The target was ribonuclease VapC from Hyphomicrobiales.

Target sequence: MIDASALLAILLEEPEARNVRGRIASADGPFTSPLAIYETVARLVRLYGMSPQQADAIVRALLKEYGAKIVDVDDTITPHALDALDRYGRGRHPARLNFGDCFAYACARAHDAPLIYKGDDFAKTDLA

Starting antibody Fv, with heavy (HC) and light (LC) chains each numbered sequentially: VH: QVQLQQPGAELVKPGASVKVSCKASGYDITSFIIYWVKQRPGQGLEWIGRINPYDGNTNYNQKFKGKATLTVDKSSSTAYMQLSSLTSEDSAVYYCAIEFFSDLRPMEYWGQGTSVTVSS VL: DIVMTQSQKFMSTSVGDRVSVTCKASQNVDSYLAWYQQKPGQSPKALIYSASSRYSGVPDRFTGSGSGTDFTLTISNVQSEDLAEYFCQQYDDLPLTFGAGTKLELK

Folding the sequences together gives this model.
Amino acid sequence: MIDASALLAILLEEPEARNVRGRIASADGPFTSPLAIYETVARLVRLYGMSPQQADAIVRALLKEYGAKIVDVDDTITPHALDALDRYGRGRHPARLNFGDCFAYACARAHDAPLIYKGDDFAKTDLA
Amino acid sequence: QVQLQQPGAELVKPGASVKVSCKASGYDITSFIIYWVKQRPGQGLEWIGRINPYDGNTNYNQKFKGKATLTVDKSSSTAYMQLSSLTSEDSAVYYCAIEFFSDLRPMEYWGQGTSVTVSS
Amino acid sequence: DIVMTQSQKFMSTSVGDRVSVTCKASQNVDSYLAWYQQKPGQSPKALIYSASSRYSGVPDRFTGSGSGTDFTLTISNVQSEDLAEYFCQQYDDLPLTFGAGTKLELK
Repeated sequence: MIDASALLAILLEEPEARNVRGRIASADGPFTSPLAIYETVARLVRLYGMSPQQADAIVRALLKEYGAKIVDVDDTITPHALDALDRYGRGRHPARLNFGDCFAYACARAHDAPLIYKGDDFAKTDLA
Repeated sequence: QVQLQQPGAELVKPGASVKVSCKASGYDITSFIIYWVKQRPGQGLEWIGRINPYDGNTNYNQKFKGKATLTVDKSSSTAYMQLSSLTSEDSAVYYCAIEFFSDLRPMEYWGQGTSVTVSS
Repeated sequence: DIVMTQSQKFMSTSVGDRVSVTCKASQNVDSYLAWYQQKPGQSPKALIYSASSRYSGVPDRFTGSGSGTDFTLTISNVQSEDLAEYFCQQYDDLPLTFGAGTKLELK
């Protein structure tokens, strides 16, 4: 499961970009969610003043480069997202996962897949 | 190779307006976002605002709202910054700078600058 | 507004030396920091983006480091053409803001 933080690290050529590229390239069946796409697009709009359509095209071109699939976020994800909130949420745990983090965690857990992210967003979770 | 052409100098009177051009060549102007930056002698750089030529969306530094107006003419591949109600505080070098949406590298290419002198 | 502070206005160096220009943000800007070089009578030239990534054509002797609030531009093996003014700039939040600059001078 490719988190928005990983997509941004690659697109913005952040210090972590090489490590993240390697982790995605070595993944078997890489994927992301519509929420991660939205989060990535929203960050690009804010940072660069591009339209959401321009940002979406850039994000989708990156996903195509890695052959990454986009999985649906349906109600089978909900229990995993609520579990993430209960175990790691802001005000409940030092990990302090926000809304987007909880759903990234949930998509990884629901598909029994590793979470690909940058930095320490998930470092205090069982997906670290 | 992208090239940004600005007029070298503008001499204007207090209270007037001036429209500084930035002509892009070598690429479609909608391929990049355009920034405008002010530099007074012996002072640092100030961001004025930016414009997305694709949809005309703008973001201004609050200090320059009402002072600066950013526009683009796609047919001539030219961006414009209009400065209104000029005072001596507006005497500066004004740069246009761009970044390509495909590269996401802030203010990668800069014009040569336009020296605006406000004098009675 | 995010204030970018370059505490040294002038720095003296010699050809072949190693020099470090510092920049401090008034709040966390993650890695969204750029460095520019400006020579007298010229427009700024982009050097570093994302705190540590070099723009195309920038020599390896220019290295950026730091994250959060504290950033450094290091010039190894200073050349005479590196004698210029250096500006940091954050792009984490609007308005975009620059440091006041650090002039690198020959000792």

All structures and binding effects were computed rather than measured, and may be mistaken.

## HC 105 and LC 32

The first variant changed HC arginine 105 to tyrosine and LC tyrosine 32 to asparagine. HC Arg105 had formed a salt bridge with the target's Glu13 (residues without a chain label are the target's). LC Tyr32 had packed against Leu12, Glu14, Arg43 and Leu47 and hydrogen-bonded to Glu14. The complex was predicted to form less readily, and the starting design remained the parent. No reliable pose emerged, although losing a charge pair and a broad contact together may have been costly.

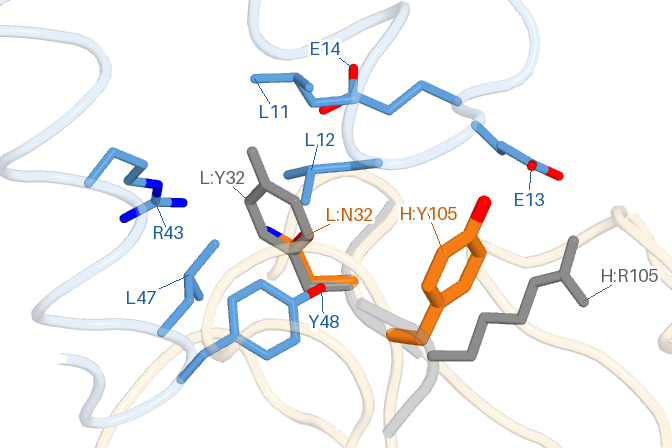
LC tyrosine 32 to asparagine and HC arginine 105 to tyrosine, overlaid on the parent's pose near Glu13, Glu14 and Leu47, with old side chains gray, new ones orange and target residues blue. Here and below, any dashes link polar atoms that lie close in one sampled model; the text follows the consensus of the predictions, so the two can differ.

## HC 54 and LC 32

HC tyrosine 54, which lay against Gln54, was changed to glutamate, and LC tyrosine 32 to glutamine. The pair was predicted to favor binding and became the parent. HC Glu54 added a hydrogen bond to Gln54, while LC Gln32 touched only Leu47. HC Leu104 shifted from Leu12 to Leu11 and Leu44, and LC Ser50 bonded to the Leu12 backbone. The slimmer glutamine may have allowed this resettling, but neither substitution was isolated.

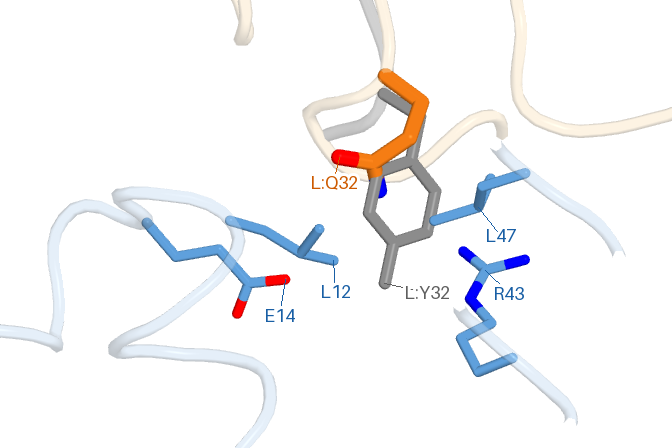
LC tyrosine 32 to glutamine, beside Leu12, Glu14, Arg43 and Leu47.

## HC 32 and LC 31

HC phenylalanine 32 to leucine accompanied LC serine 31 to tyrosine. The phenylalanine had made no stable contact, and the serine had grazed Pro15. Predicted engagement intensified, and both were retained. HC Leu32 remained uninvolved, whereas LC Tyr31 covered Glu14, Pro15 and Glu16 and hydrogen-bonded to Glu16. LC Asp30 gained a salt bridge to Lys118, though it also approached Glu14. The longer reach of the tyrosine plausibly contributed.

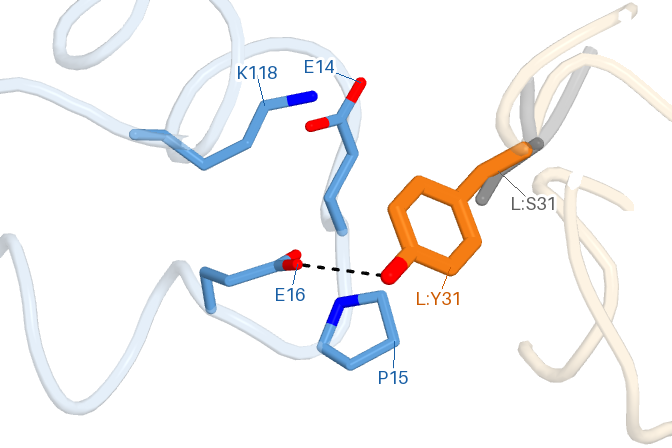
LC serine 31 to tyrosine, beside Glu14, Pro15, Glu16 and Lys118.

## HC 99

HC glutamate 99, by now only brushing Tyr48, was changed to leucine. The complex was predicted to form more readily, and this variant became the parent. HC Leu99 packed against Tyr48, and HC Arg105 regained its salt bridge with Glu13. A nonpolar side chain probably suited the aromatic ring better than a carboxylate, which is costly to shield from water.

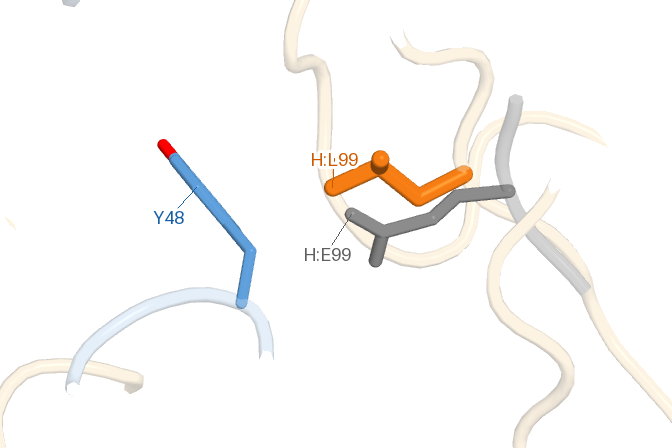
HC glutamate 99 to leucine, beside Tyr48.

## HC 31, HC 103 and LC 49

This variant combined HC serine 31 to lysine, HC aspartate 103 to glutamate and LC tyrosine 49 to phenylalanine. Only the tyrosine had made steady contact, packing against Glu13 and hydrogen-bonding to it. The combination was computed to be favorable for binding and was carried forward. LC Phe49 kept the packing without the bond, HC Lys31 made no lasting contact, and HC Glu103 approached the like-charged Glu13. These contacts did not explain the gain.

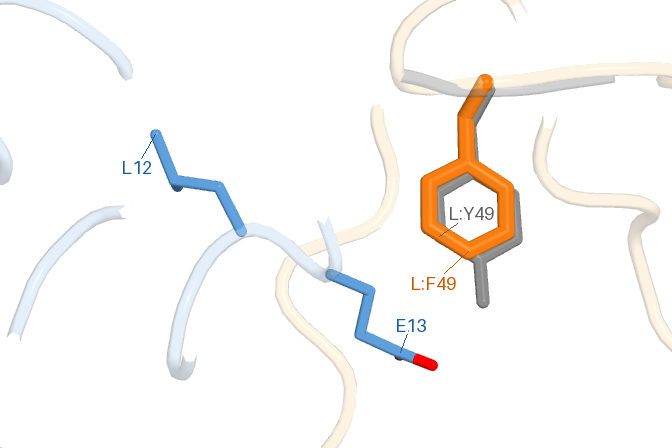
LC tyrosine 49 to phenylalanine, beside Leu12 and Glu13.

## HC 52 and HC 99

HC asparagine 52 was changed to tyrosine and HC leucine 99 to glycine. The asparagine had hydrogen-bonded to Gln54 and the Gly49 backbone, and the leucine had rested on Tyr48. Predicted engagement waned sharply, and the parent was kept. The variant could not be placed with confidence. A bulky ring may have disrupted the close polar contacts, while glycine offered no side chain for packing.

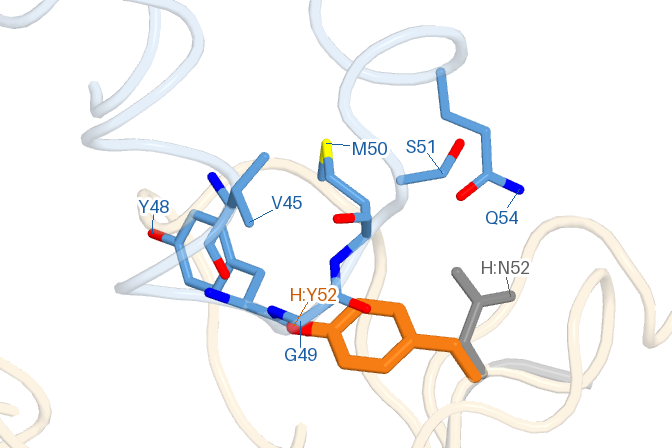
HC asparagine 52 to tyrosine, overlaid on the parent's pose near Gly49 and Gln54.

## HC 35 and HC 50

HC tyrosine 35, which grazed Tyr48, was changed to phenylalanine, and HC arginine 50 to glutamate. The arginine had packed against Tyr48 and bonded to the backbone of Arg46 and Leu47. The complex was predicted to form far less readily, so the pair was discarded. HC Phe35 lacked steady contact, and HC Glu50 only skimmed Tyr48 and Gly49. Carbonyls exposed at the end of this helix probably needed a hydrogen-bond donor, which a carboxylate could not supply.

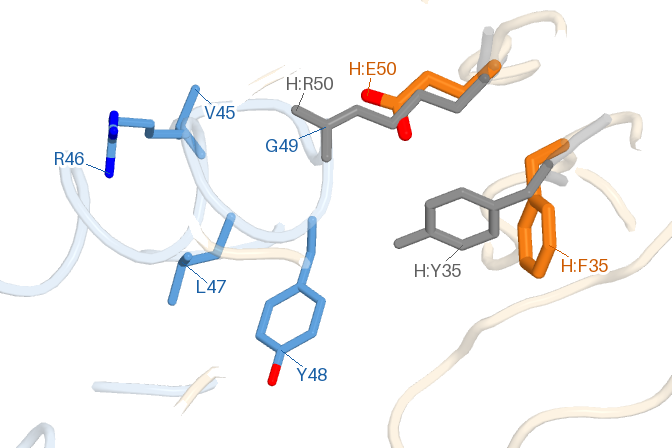
HC arginine 50 to glutamate and HC tyrosine 35 to phenylalanine, beside Arg46, Leu47, Tyr48 and Gly49.

## HC 99 and HC 101

HC leucine 99 and HC phenylalanine 101 were each changed to tyrosine. The former had contacted Tyr48, and the latter Met50 and Gln54. The pair was predicted to be unfavorable for binding and was not retained. Both kept their contacts, with HC Tyr99 adding a bond to the Tyr48 backbone and HC Tyr101 reaching Ile58. Crowding or the burial of hydroxyls may have outweighed these additions.

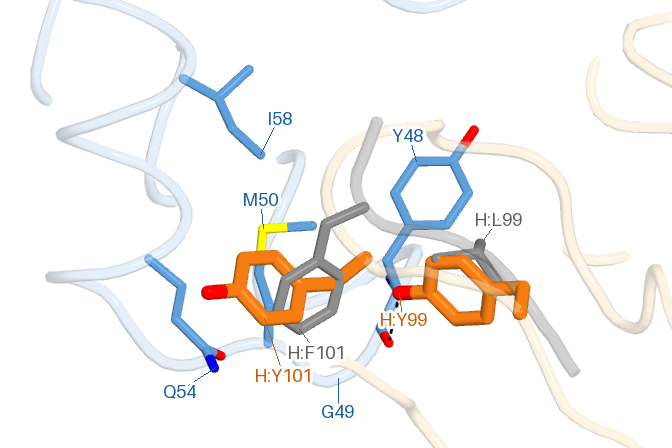
HC leucine 99 to tyrosine and HC phenylalanine 101 to tyrosine, beside Tyr48, Met50, Gln54 and Ile58.

## LC 92 and LC 93

LC aspartate 92 to glutamate was paired with LC aspartate 93 to lysine. The first aspartate had held Arg43 through a salt bridge and a backbone hydrogen bond, while the second had scarcely reached Arg46. Predicted engagement persisted essentially unchanged, and the parent stood. LC Glu92 bridged both arginines without the backbone bond, and LC Lys93 made no stable contact. One acid apparently sufficed for this basic patch.

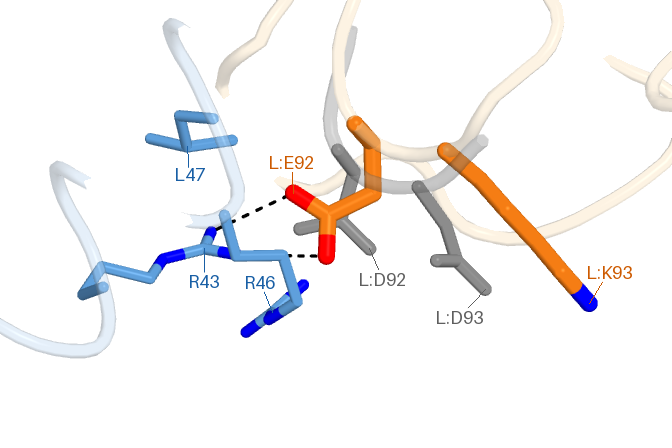
LC aspartate 92 to glutamate and LC aspartate 93 to lysine, beside Arg43 and Arg46.

## HC 101, HC 104 and LC 31

The substitutions were HC phenylalanine 101 to leucine, HC leucine 104 to phenylalanine and LC tyrosine 31 to tryptophan. The old residues had contacted, respectively, Met50 and Gln54; Leu11, Tyr48 and Ile58; and Glu14 through Glu16. The complex was predicted to form less readily, and all three were dropped. HC Leu101 lost Gln54, HC Phe104 added Leu44 and Met50, and LC Trp31 reproduced the tyrosine's contacts. Exchanging bulk between the two HC positions may have worsened their fit.

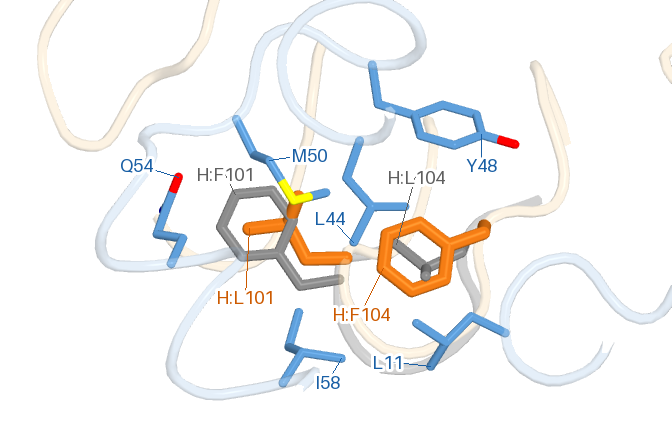
HC leucine 104 to phenylalanine and HC phenylalanine 101 to leucine, beside Leu11, Leu44, Tyr48, Met50, Gln54 and Ile58.

## LC 31

LC tyrosine 31, spanning Glu14 through Glu16, was changed to glutamate. The substitution was computed to be roughly neutral for binding and was not adopted. LC Glu31 kept contact with Pro15 and formed a salt bridge with Lys118, but lay near Glu14 and Glu16. The new attraction probably offset the repulsion and lost packing, indicating that a ring was not essential.

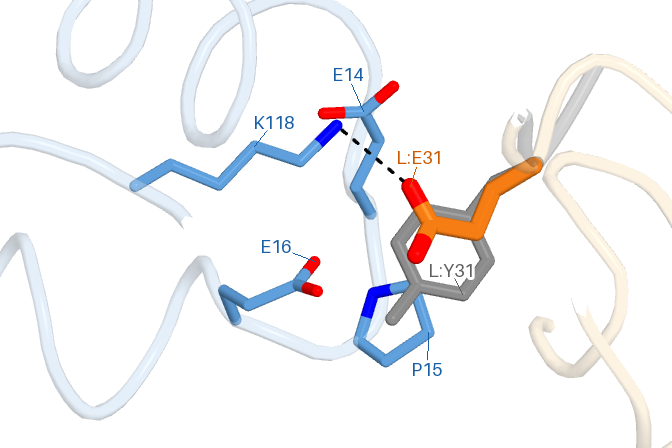
LC tyrosine 31 to glutamate, beside Glu14, Pro15, Glu16 and Lys118.

## HC 99 and LC 32

HC leucine 99 was changed to valine and LC glutamine 32 back to tyrosine. In the parent, the leucine touched Tyr48 and the glutamine hydrogen-bonded to Glu14. Predicted engagement waned steeply, and the parent was kept. Both contacts survived, and LC Tyr32 also reached Leu12 and Arg43. However, HC Leu104 left Leu11 and Ile58 for Leu12 and Leu44. The ring may have displaced that loop, though the shorter valine could also have contributed.

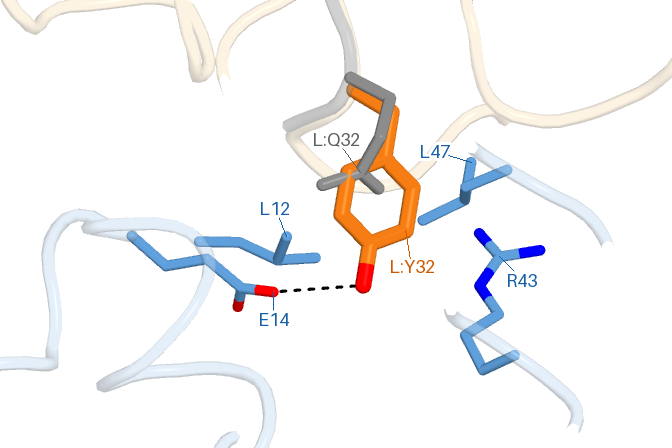
LC glutamine 32 to tyrosine, beside Leu12, Glu14, Arg43 and Leu47.

## HC 35, HC 50 and LC 32

HC tyrosine 35 to phenylalanine was combined with HC arginine 50 to tyrosine and LC glutamine 32 to tyrosine. The old residues had, respectively, grazed Tyr48, bonded to the Arg46 and Leu47 backbone, and bonded to Glu14. The complex was predicted to form less readily, and the variant was set aside. HC Phe35 made no steady contact, but HC Tyr50 bonded to the backbone of Arg46 and Gly49, perhaps partly replacing the arginine. LC Tyr32 contacted Leu12 and Glu14. HC Leu104 again lost Leu11 and Ile58, along with its backbone bond to Tyr48, consistent with displacement by the LC ring.

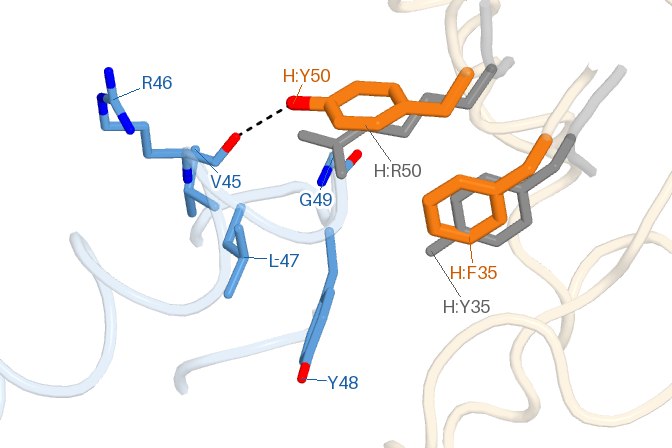
HC arginine 50 to tyrosine and HC tyrosine 35 to phenylalanine, beside Arg46, Leu47, Tyr48 and Gly49.

## HC 35 and LC 50

HC tyrosine 35, marginally touching Tyr48, was changed to isoleucine, and LC serine 50, bonded to the Leu12 backbone, to aspartate. The pair was predicted to be strongly unfavorable for binding and was discarded. HC Ile35 lacked stable contact. LC Asp50 bonded to the Glu14 backbone but sat near its negative charge, and LC Phe49 and LC Ser53 both lost Glu13. Repulsion from this acidic loop was a likely contributor.

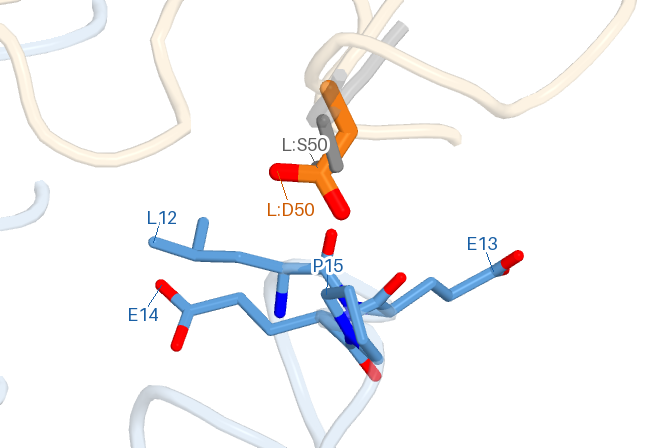
LC serine 50 to aspartate, beside Leu12, Glu13, Glu14 and Pro15.

## HC 33 and LC 92

HC isoleucine 33 was changed to tyrosine and LC aspartate 92 to histidine. The isoleucine had lightly touched Tyr48, Gly49 and Met50, and the aspartate had paired with Arg43. Predicted engagement waned markedly, leaving the parent in place. No dependable pose was obtained, so crowding near Gly49 and loss of the salt bridge both remained possible causes.

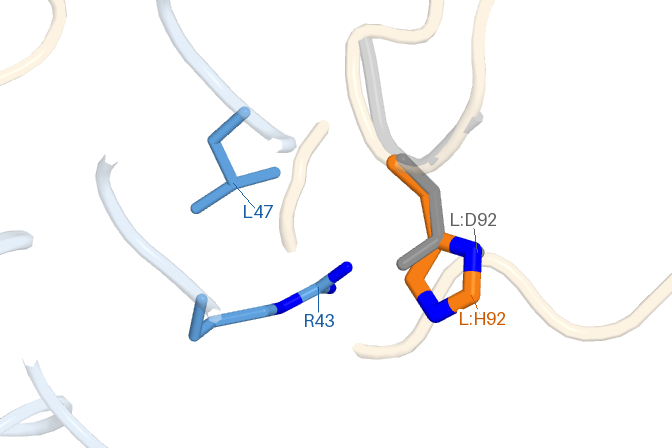
LC aspartate 92 to histidine, overlaid on the parent's pose near Arg43 and Leu47.

## LC 31 and LC 91

LC tyrosine 31 to histidine accompanied LC tyrosine 91 to glutamine. The first ring had covered Glu14 through Glu16, and the second had packed against Tyr48. The complex was predicted to form less readily, and neither was retained. LC His31 contacted only Pro15, LC Gln91 merely brushed Leu47, and HC Leu104 lost its backbone bond to Tyr48. A looser enclosure of Tyr48 may have compounded the losses at the acidic loop.

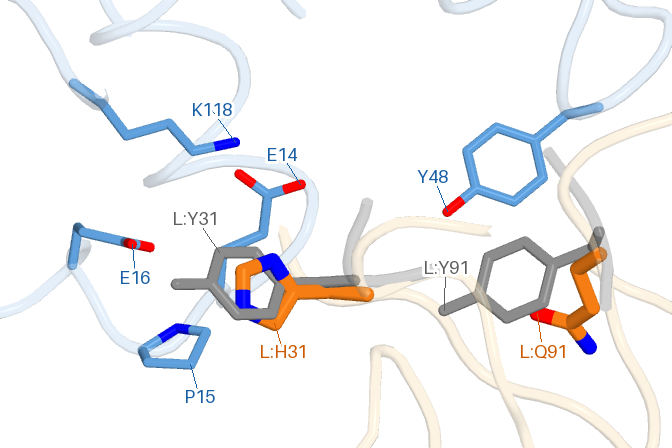
LC tyrosine 31 to histidine and LC tyrosine 91 to glutamine, beside Glu14, Pro15, Glu16 and Tyr48.

## HC 35 and HC 104

HC tyrosine 35, at the edge of Tyr48, was changed to lysine, and HC leucine 104 to phenylalanine. The leucine had packed among Leu11, Tyr48 and Ile58 and made a backbone bond to Tyr48. The pair was computed to be unfavorable for binding, and the parent stood. HC Lys35 made no lasting contact, while HC Phe104 kept Leu11 but moved to Ala61, Leu62 and Glu65. Because phenylalanine had stayed beside Tyr48 in an earlier variant, the lysine may have helped to drive this shift.

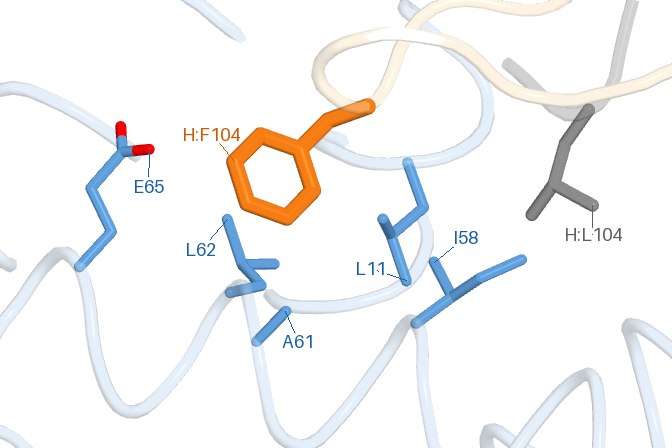
HC leucine 104 to phenylalanine, with the parent overlaid on the new pose near Leu11, Ile58, Ala61, Leu62 and Glu65.

## The final design and the target's preferences

The best design was the fifth variant, which had a confidently modelled interface and was predicted to bind far better than the starting antibody. It carried HC Lys31, Leu32, Glu54, Leu99 and Glu103, together with LC Tyr31, Gln32 and Phe49.

Final sequence: VH: QVQLQQPGAELVKPGASVKVSCKASGYDITKLIIYWVKQRPGQGLEWIGRINPEDGNTNYNQKFKGKATLTVDKSSSTAYMQLSSLTSEDSAVYYCAILFFSELRPMEYWGQGTSVTVSS VL: DIVMTQSQKFMSTSVGDRVSVTCKASQNVDYQLAWYQQKPGQSPKALIFSASSRYSGVPDRFTGSGSGTDFTLTISNVQSEDLAEYFCQQYDDLPLTFGAGTKLELK

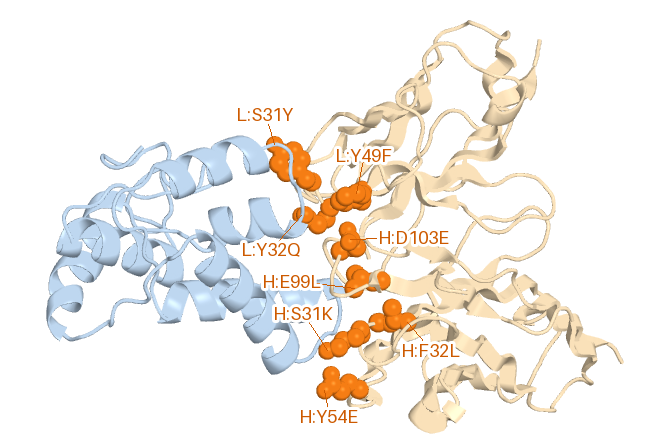
The final complex, with the target pale blue, the binder pale orange and side chains differing from the start as orange spheres.

The predictions favored a snug, largely nonpolar enclosure of Tyr48 by HC Leu99, HC Leu104 and LC Tyr91, with HC Phe101 against Met50. Leucine in place of glutamate at HC 99 was the only gain traced to a single substitution. The neighboring target backbone was best served by hydrogen-bond donors, HC Arg50 and HC Asn52, and Arg43 by an acid at LC 92. Along the acidic loop, the favored arrangement placed HC Arg105 opposite Glu13, a small neutral residue at LC 50, glutamine at LC 32, and tyrosine or glutamate at LC 31.

Although the evidence came from combined substitutions, the predictions argued against acids at HC 50 or LC 50, larger rings at HC 33, 52, 99 or 104, shortening HC Leu99, restoring LC Tyr32, and replacing HC Tyr35 despite its slight contact. Additional contacts alone did not reliably improve predicted binding, and preserving the fit around Tyr48 appeared to matter more.